# Mutating a minibinder against a flatworm FABP domain

The target is a FABP domain-containing protein from Macrostomum lignano.

Target sequence: MTENSALFGTWEGYKSENIEAVMEKAGASFLVKKVSSNANPTMTISKVDNKVIRIASKMLAFSVEQELELGGIRRFKPPQGDEQDCTAEWRDGKLLVFAGKPGADVRGPDGIVQTREVLDNGEMLLTMQAGDTVGHRWFKRK

Starting binder: DEDLKELKEAFEQLKKLIEELKKEIDKTEDPEEKRRYKADLKVLFEKLEKLGEKIKRAIKEKKKGKKN

Here is the predicted structure of the unmutated complex.
Amino acid sequence: MTENSALFGTWEGYKSENIEAVMEKAGASFLVKKVSSNANPTMTISKVDNKVIRIASKMLAFSVEQELELGGIRRFKPPQGDEQDCTAEWRDGKLLVFAGKPGADVRGPDGIVQTREVLDNGEMLLTMQAGDTVGHRWFKRK
Amino acid sequence: DEDLKELKEAFEQLKKLIEELKKEIDKTEDPEEKRRYKADLKVLFEKLEKLGEKIKRAIKEKKKGKKN
């Protein structure tokens, strides 16, 4: 499990693929689906300490901040959505975030997986997966 | 200037989302689904109002900077 400090920083989204379908599969509300699919987010990823990663996102007029525990579960209530149990881990220099309904197996088949990685060209790729449905977002370092 | 441009763009995009949601409310026959959409609409109007106030403040700050 290798941390990649290149992921830390502020990232400006410029391209997205299949995000509405992922949100639909995940059971997101109409508002969440439309905000998520019609905006280029700005995302700041930072290390709070050895166990906690912070991810702050801004999309249109909506802002979300989440702290994730590496190897532990934290419950999170997004402003425009339902509560989730979330955990994070480093894998081969990628940051994986698993989310599920409170009390469920966050790594189970009904969960959502977000994978963040720095590509060879220095951009960040966010891959979002809900079941068999996969979407992507591309970011340039700001 | 970059902040003001971003605020105005977000304002226009929120207006578009509000119009889309109003259309969905008109189409929706399921009372529970319609209620959820109306709750979402209220959130959008609250965000639009706050964004409008931020834009007004940003414009006032620019005018104060010019009038020394």

Every structure and binding outcome below is a computer prediction, with nothing measured in the lab.

## Round 1: K8Q

Is K8Q deleterious to binding? No, it is predicted to be neutral. Position 8 lies in the binder's first helix, and neither lysine nor glutamine makes lasting contact with the target from there. The working design keeps its lysine.

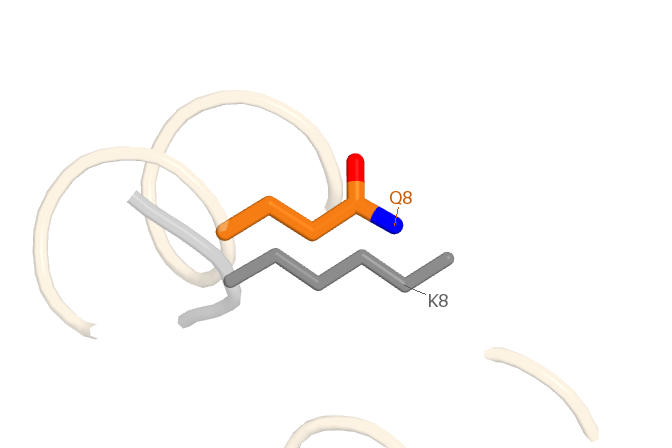
K8Q, with no target residue near enough to draw; close-ups show the old side chain in gray, the new in orange and target residues in blue. Each close-up shows one of several predicted models, with close polar atoms joined by dashes; the text goes by what most predictions agree on, which may be fewer bonds.

## Round 2: L51M

Does L51M leave binding unchanged? Yes, the prediction hardly moves. In the binder's second helix, leucine only grazes the target's A61, while the longer, flexible methionine settles against it. That closer contact brings no clear gain, so L51 stays.

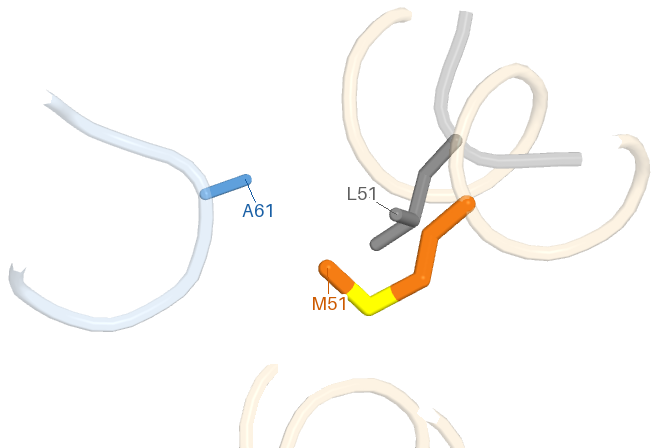
L51M beside the target's A61.

## Round 3: E20W

After E20W, how well does this binder bind? Probably less well, by the prediction. The glutamate, on helix 1, lightly brushes the target's K34. With tryptophan the complex cannot be modelled reliably, so its contacts are unknown. Losing a negative charge near a lysine may contribute, and E20 is retained.

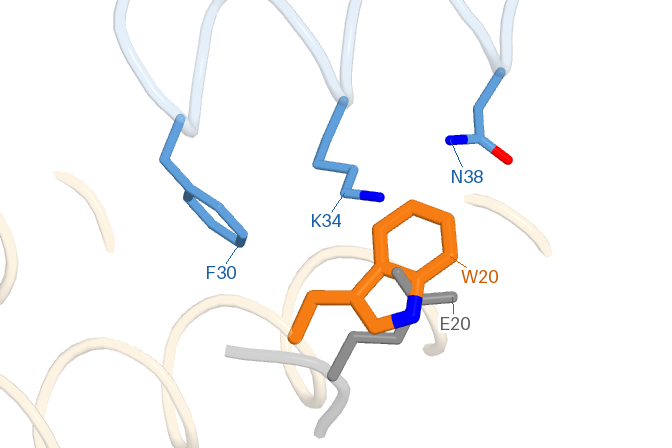
E20W with the target's F30, K34 and N38.

## Round 4: K64T

A basic question: what does K64T do to affinity? It is predicted to leave it about where it was. Neither residue engages the target from this spot late in helix 2, and the mutation is set aside.

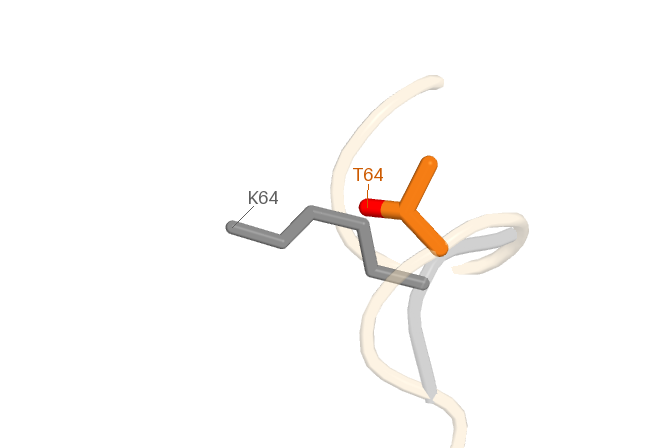
K64T, with the old binder laid onto the new pose and no target residue in range.

## Round 5: L17I

Is L17I deleterious to binding? No, it is predicted to be strongly advantageous. Leucine at this helix 1 position rests against the target's K34, and isoleucine touches both K34 and V35. Across on helix 2, the binder's D40 gains a hydrogen bond to the backbone of the target's L31.

The two side chains are isomers, but isoleucine branches closer to the backbone. That shape may fit the target's helix better and seat the whole binder more snugly. L17I joins the working design.

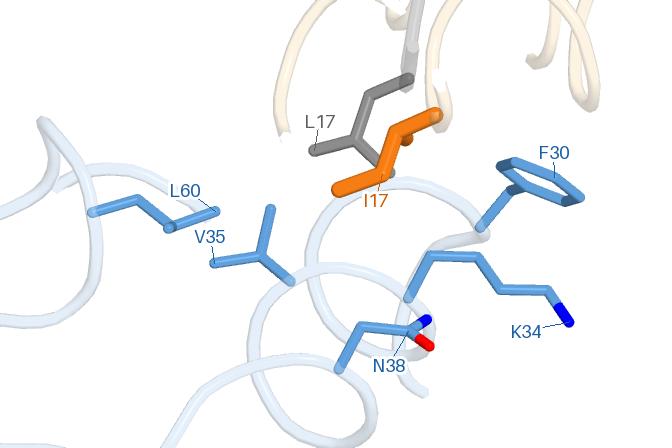
L17I among the target's F30, K34, V35, N38 and L60.

## Round 6: K63A

Does K63A leave binding unchanged? Yes, predicted binding is about the same. This helix 2 lysine has no stable partner on the target, and neither does alanine. The working design stays as it is.

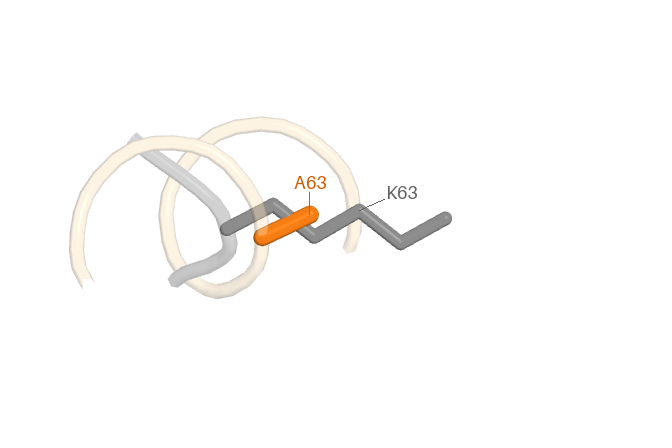
K63A, with the old binder overlaid on the new pose and no target residue nearby.

## Round 7: V43L

How well does the binder bind after V43L? The prediction says less well than before. From helix 2, valine touches the target's L31 and F62, whereas leucine keeps only F62. The binder also loses its D40 hydrogen bond and the contact between its A10 and the target's L60. The larger side chain may nudge the partners out of alignment, and V43 stays.

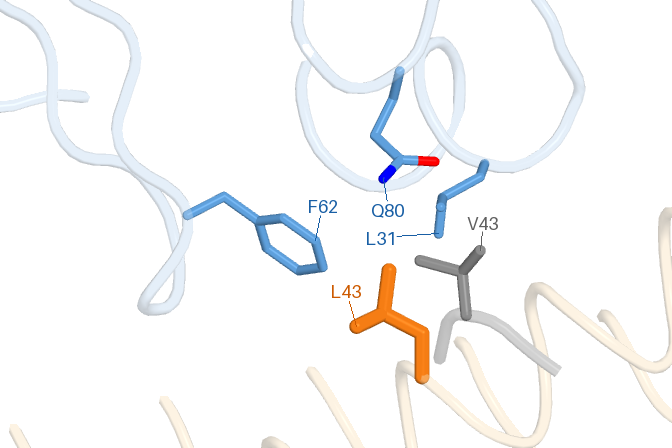
V43L with the target's L31, F62 and Q80.

## Round 8: E20L

What does E20L do to affinity? It is predicted to reduce it sharply. Both side chains merely skim the target's F30 and K34, but with leucine the binder's D40 hydrogen bond disappears. Like tryptophan, leucine removes a negative charge near K34, suggesting that the glutamate matters more than its light contact implies. It is kept.

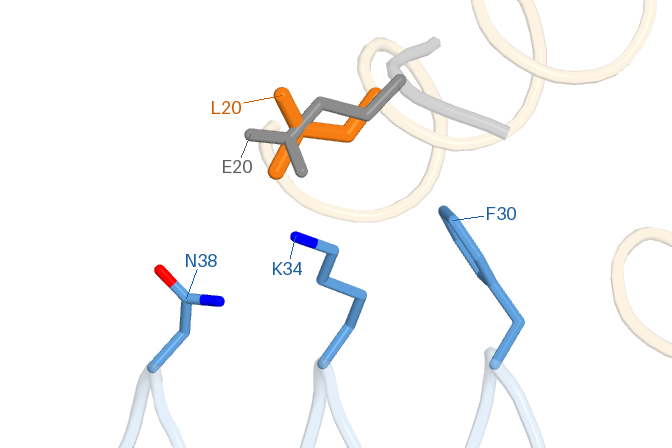
E20L near the target's F30, K34 and N38.

## Round 9: L44H

Is L44H deleterious to binding? Yes, severely so in the prediction. This helix 2 leucine lies against the target's L31 and F62. Histidine still touches L31 and hydrogen-bonds to its backbone, but gives up F62, and the binder shifts.

The binder's L14 now reaches L31, and its I17 reaches F30 and L31, while D40 and V43 lose their hold on L31. A polar ring seems a poor substitute for leucine in this oily patch, even with a new hydrogen bond. L44 remains.

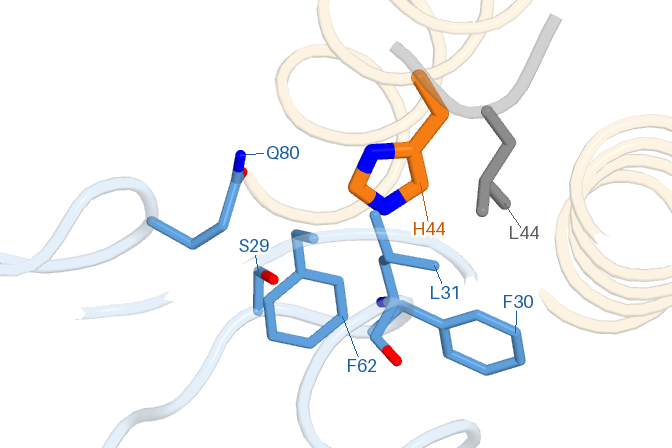
L44H with the target's S29, F30, L31, F62 and Q80.

## Round 10: D40F

Does D40F leave binding unchanged? No, predicted binding goes down steeply. Aspartate touches the target's L31 and hydrogen-bonds to its backbone. Phenylalanine's side chain cannot make that bond, and the variant has no dependable placement on the target. The working design keeps D40.

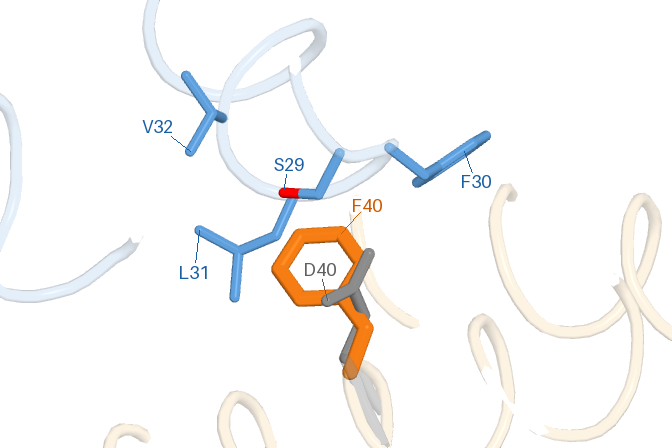
D40F laid onto the earlier design's pose, with the target's S29, F30, L31 and V32.

## Round 11: K47Y

With K47Y, how well does this binder bind? Probably less well, going by the prediction. The helix 2 lysine leans on the target's F62 and hydrogen-bonds to the backbone of A61. Tyrosine touches both residues but loses the bond, and the binder's V43 parts from F62. A slender chain with a polar tip appears to suit this spot better than a ring, so K47 stays.

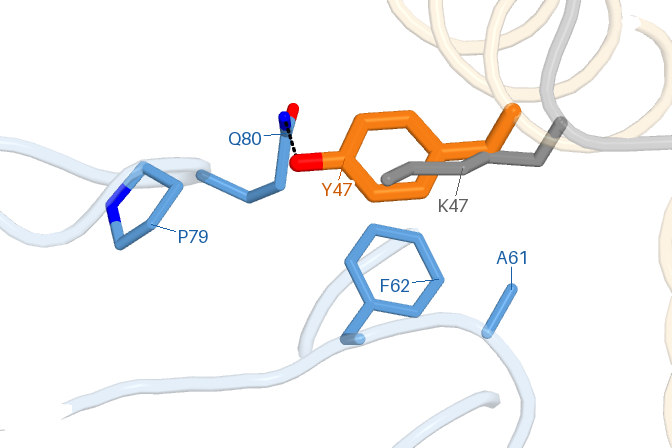
K47Y with the target's A61, F62, P79 and Q80.

## Round 12: L21E

What does L21E do to affinity? The computed affinity falls a long way. Both residues reach from helix 1 to the target's F30, so the contacts alone do not explain the drop. An aromatic face probably prefers leucine's hydrocarbon to a carboxylate, which is costly to shield from water. L21 is retained.

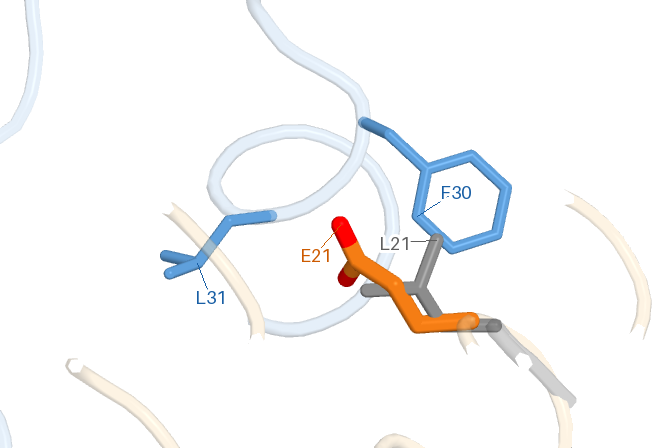
L21E beside the target's F30 and L31.

## Round 13: V43A

Is V43A deleterious to binding? Yes, it is predicted to be very damaging. Where valine meets both L31 and F62 on the target, alanine only just reaches L31. Trimming the side chain likely leaves a hydrophobic space unfilled, and the mutation is dropped.

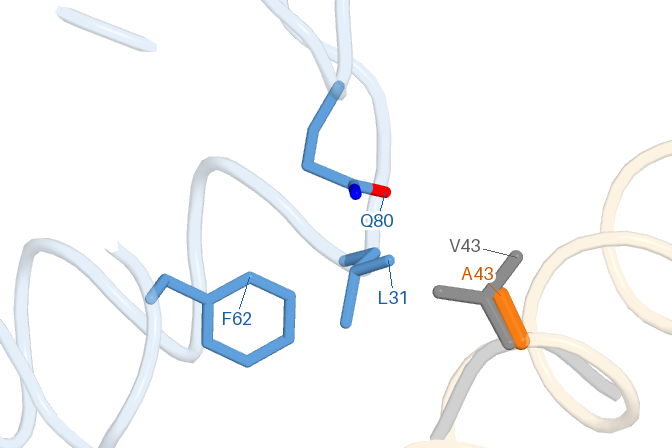
V43A with the target's L31, F62 and Q80.

## Round 14: D40S

Does D40S leave binding unchanged? No, modelled binding goes down by a wide margin. Serine still touches the target's L31 but does not hydrogen-bond to its backbone, perhaps because it is too short. Since serine adds no bulk, the result points to the lost bond or the lost charge. D40 stays.

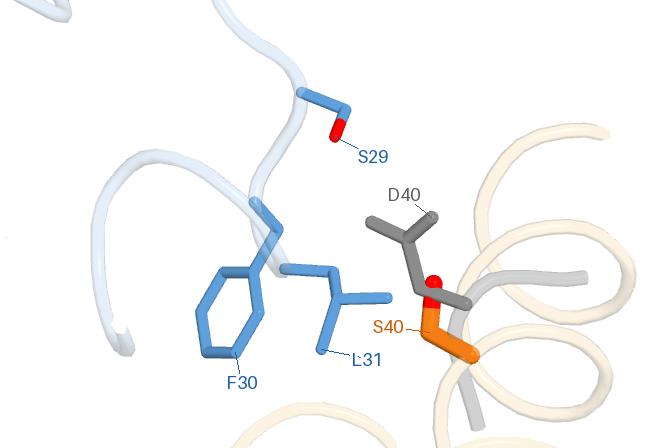
D40S near the target's S29, F30 and L31.

## Round 15: D40Y

After D40Y, how well does this binder bind? Much less well than before, the prediction suggests. As with phenylalanine, the binder's position becomes too uncertain to read contacts from. Tyrosine's hydroxyl sits at the far end of a large ring and seems unable to replace aspartate's link to the target's L31. The aspartate is kept.

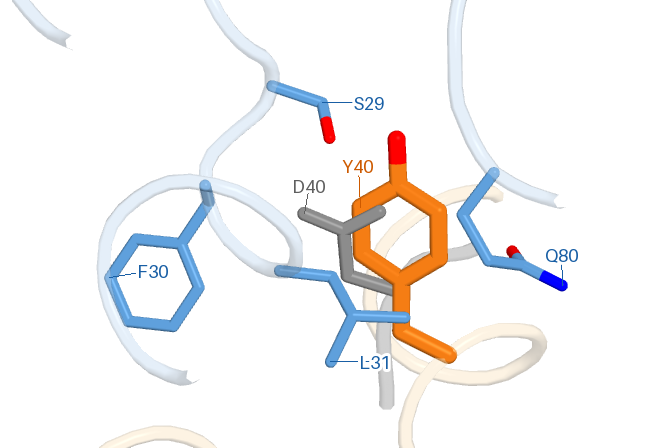
D40Y with the target's S29, F30, L31 and Q80.

## Round 16: V43N

What does V43N do to affinity? It is expected to lower it greatly. Valine's firm contacts with the target's L31 and F62 give way to glancing ones with L31, F62 and Q80, and the binder's D40 hydrogen bond goes. Asparagine is near valine in size but probably too polar for these neighbours. V43 remains.

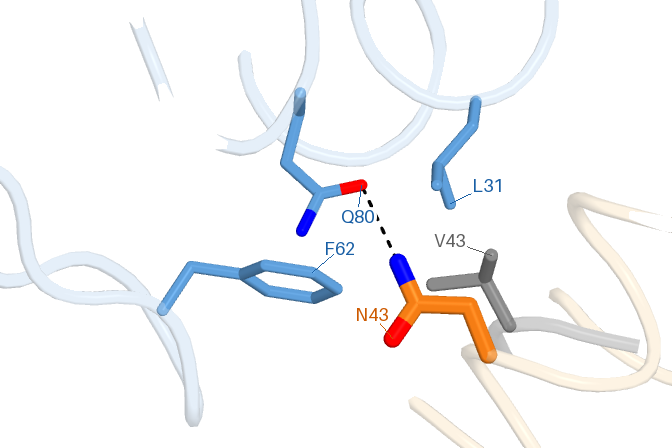
V43N among the target's L31, F62 and Q80.

## Round 17: Q13T

Is Q13T deleterious to binding? No, it is predicted to be advantageous. Glutamine and threonine both rest on the target's loop residue L60 from helix 1, so the contacts offer no clear reason. Threonine's compact, methyl-bearing side chain may simply fit better against leucine. Q13T enters the working design.

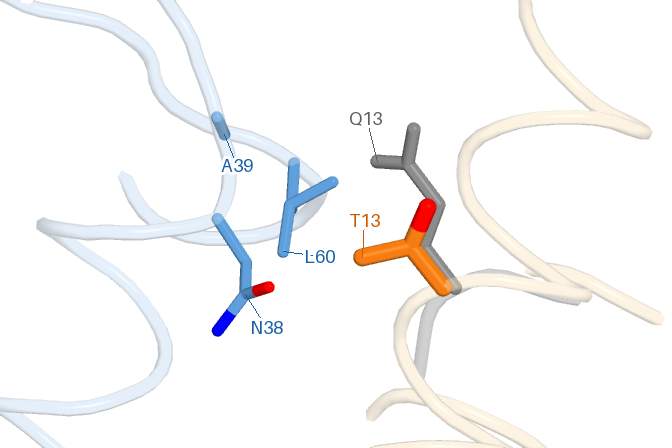
Q13T with the target's N38, A39 and L60.

## Round 18: V43L

With T13 now in place, does V43L leave binding unchanged? No, predicted binding goes down. As in round 7, leucine keeps the target's F62 but lets go of L31, and the binder's D40 hydrogen bond is lost. The misfit seems to persist in this background, so valine stays.

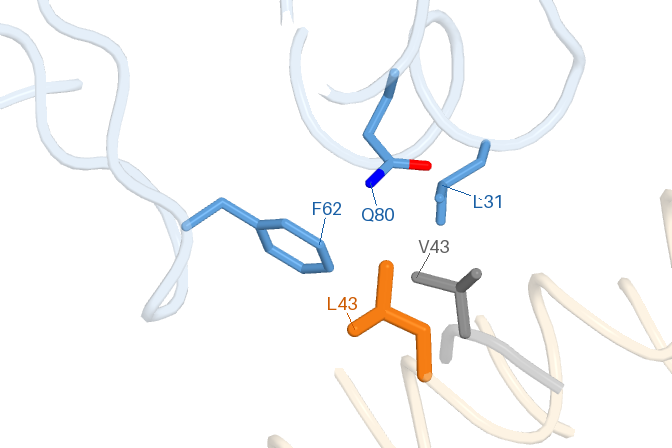
V43L beside the target's L31, F62 and Q80.

## The resulting design

The best design carries L17I and Q13T. It is predicted to bind far better than the starting binder, and its interface is modelled with confidence.

Final binder: DEDLKELKEAFETLKKIIEELKKEIDKTEDPEEKRRYKADLKVLFEKLEKLGEKIKRAIKEKKKGKKN

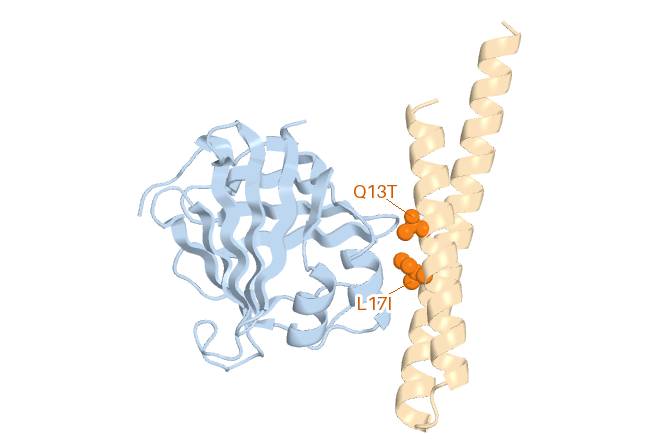
The final complex, with the target in pale blue, the binder in pale orange and the changed side chains, T13 and I17, as orange spheres.

## What this target wants from a binder

The predictions favor closely fitted hydrophobic side chains on the target's F30, L31, V35, L60 and F62. On the binder's first helix, that means isoleucine at 17 against K34 and V35, and leucine at 21 against F30. The binder's E24 and Y37 also touch F30, while A10 and L14 join the favored T13 around L60. On the second helix, valine at 43 and leucine at 44 cover L31 and F62.

They also favor a few well-placed charged residues. The binder's D40 and K47 hydrogen-bond to the target's backbone at L31 and A61 respectively, and its E20 forms a salt bridge with the target's K34 in the final model.

The changes to avoid, by these predictions, are a larger, smaller or polar residue at 43, histidine at 44, an acid at 21, an aromatic ring at 47, and giving up the carboxylate at 20 or 40. The substitutions tried at 8, 51, 63 and 64 make little predicted difference. The binder's E6 sits near the like-charged E12 of the target, a possible liability that remains untested.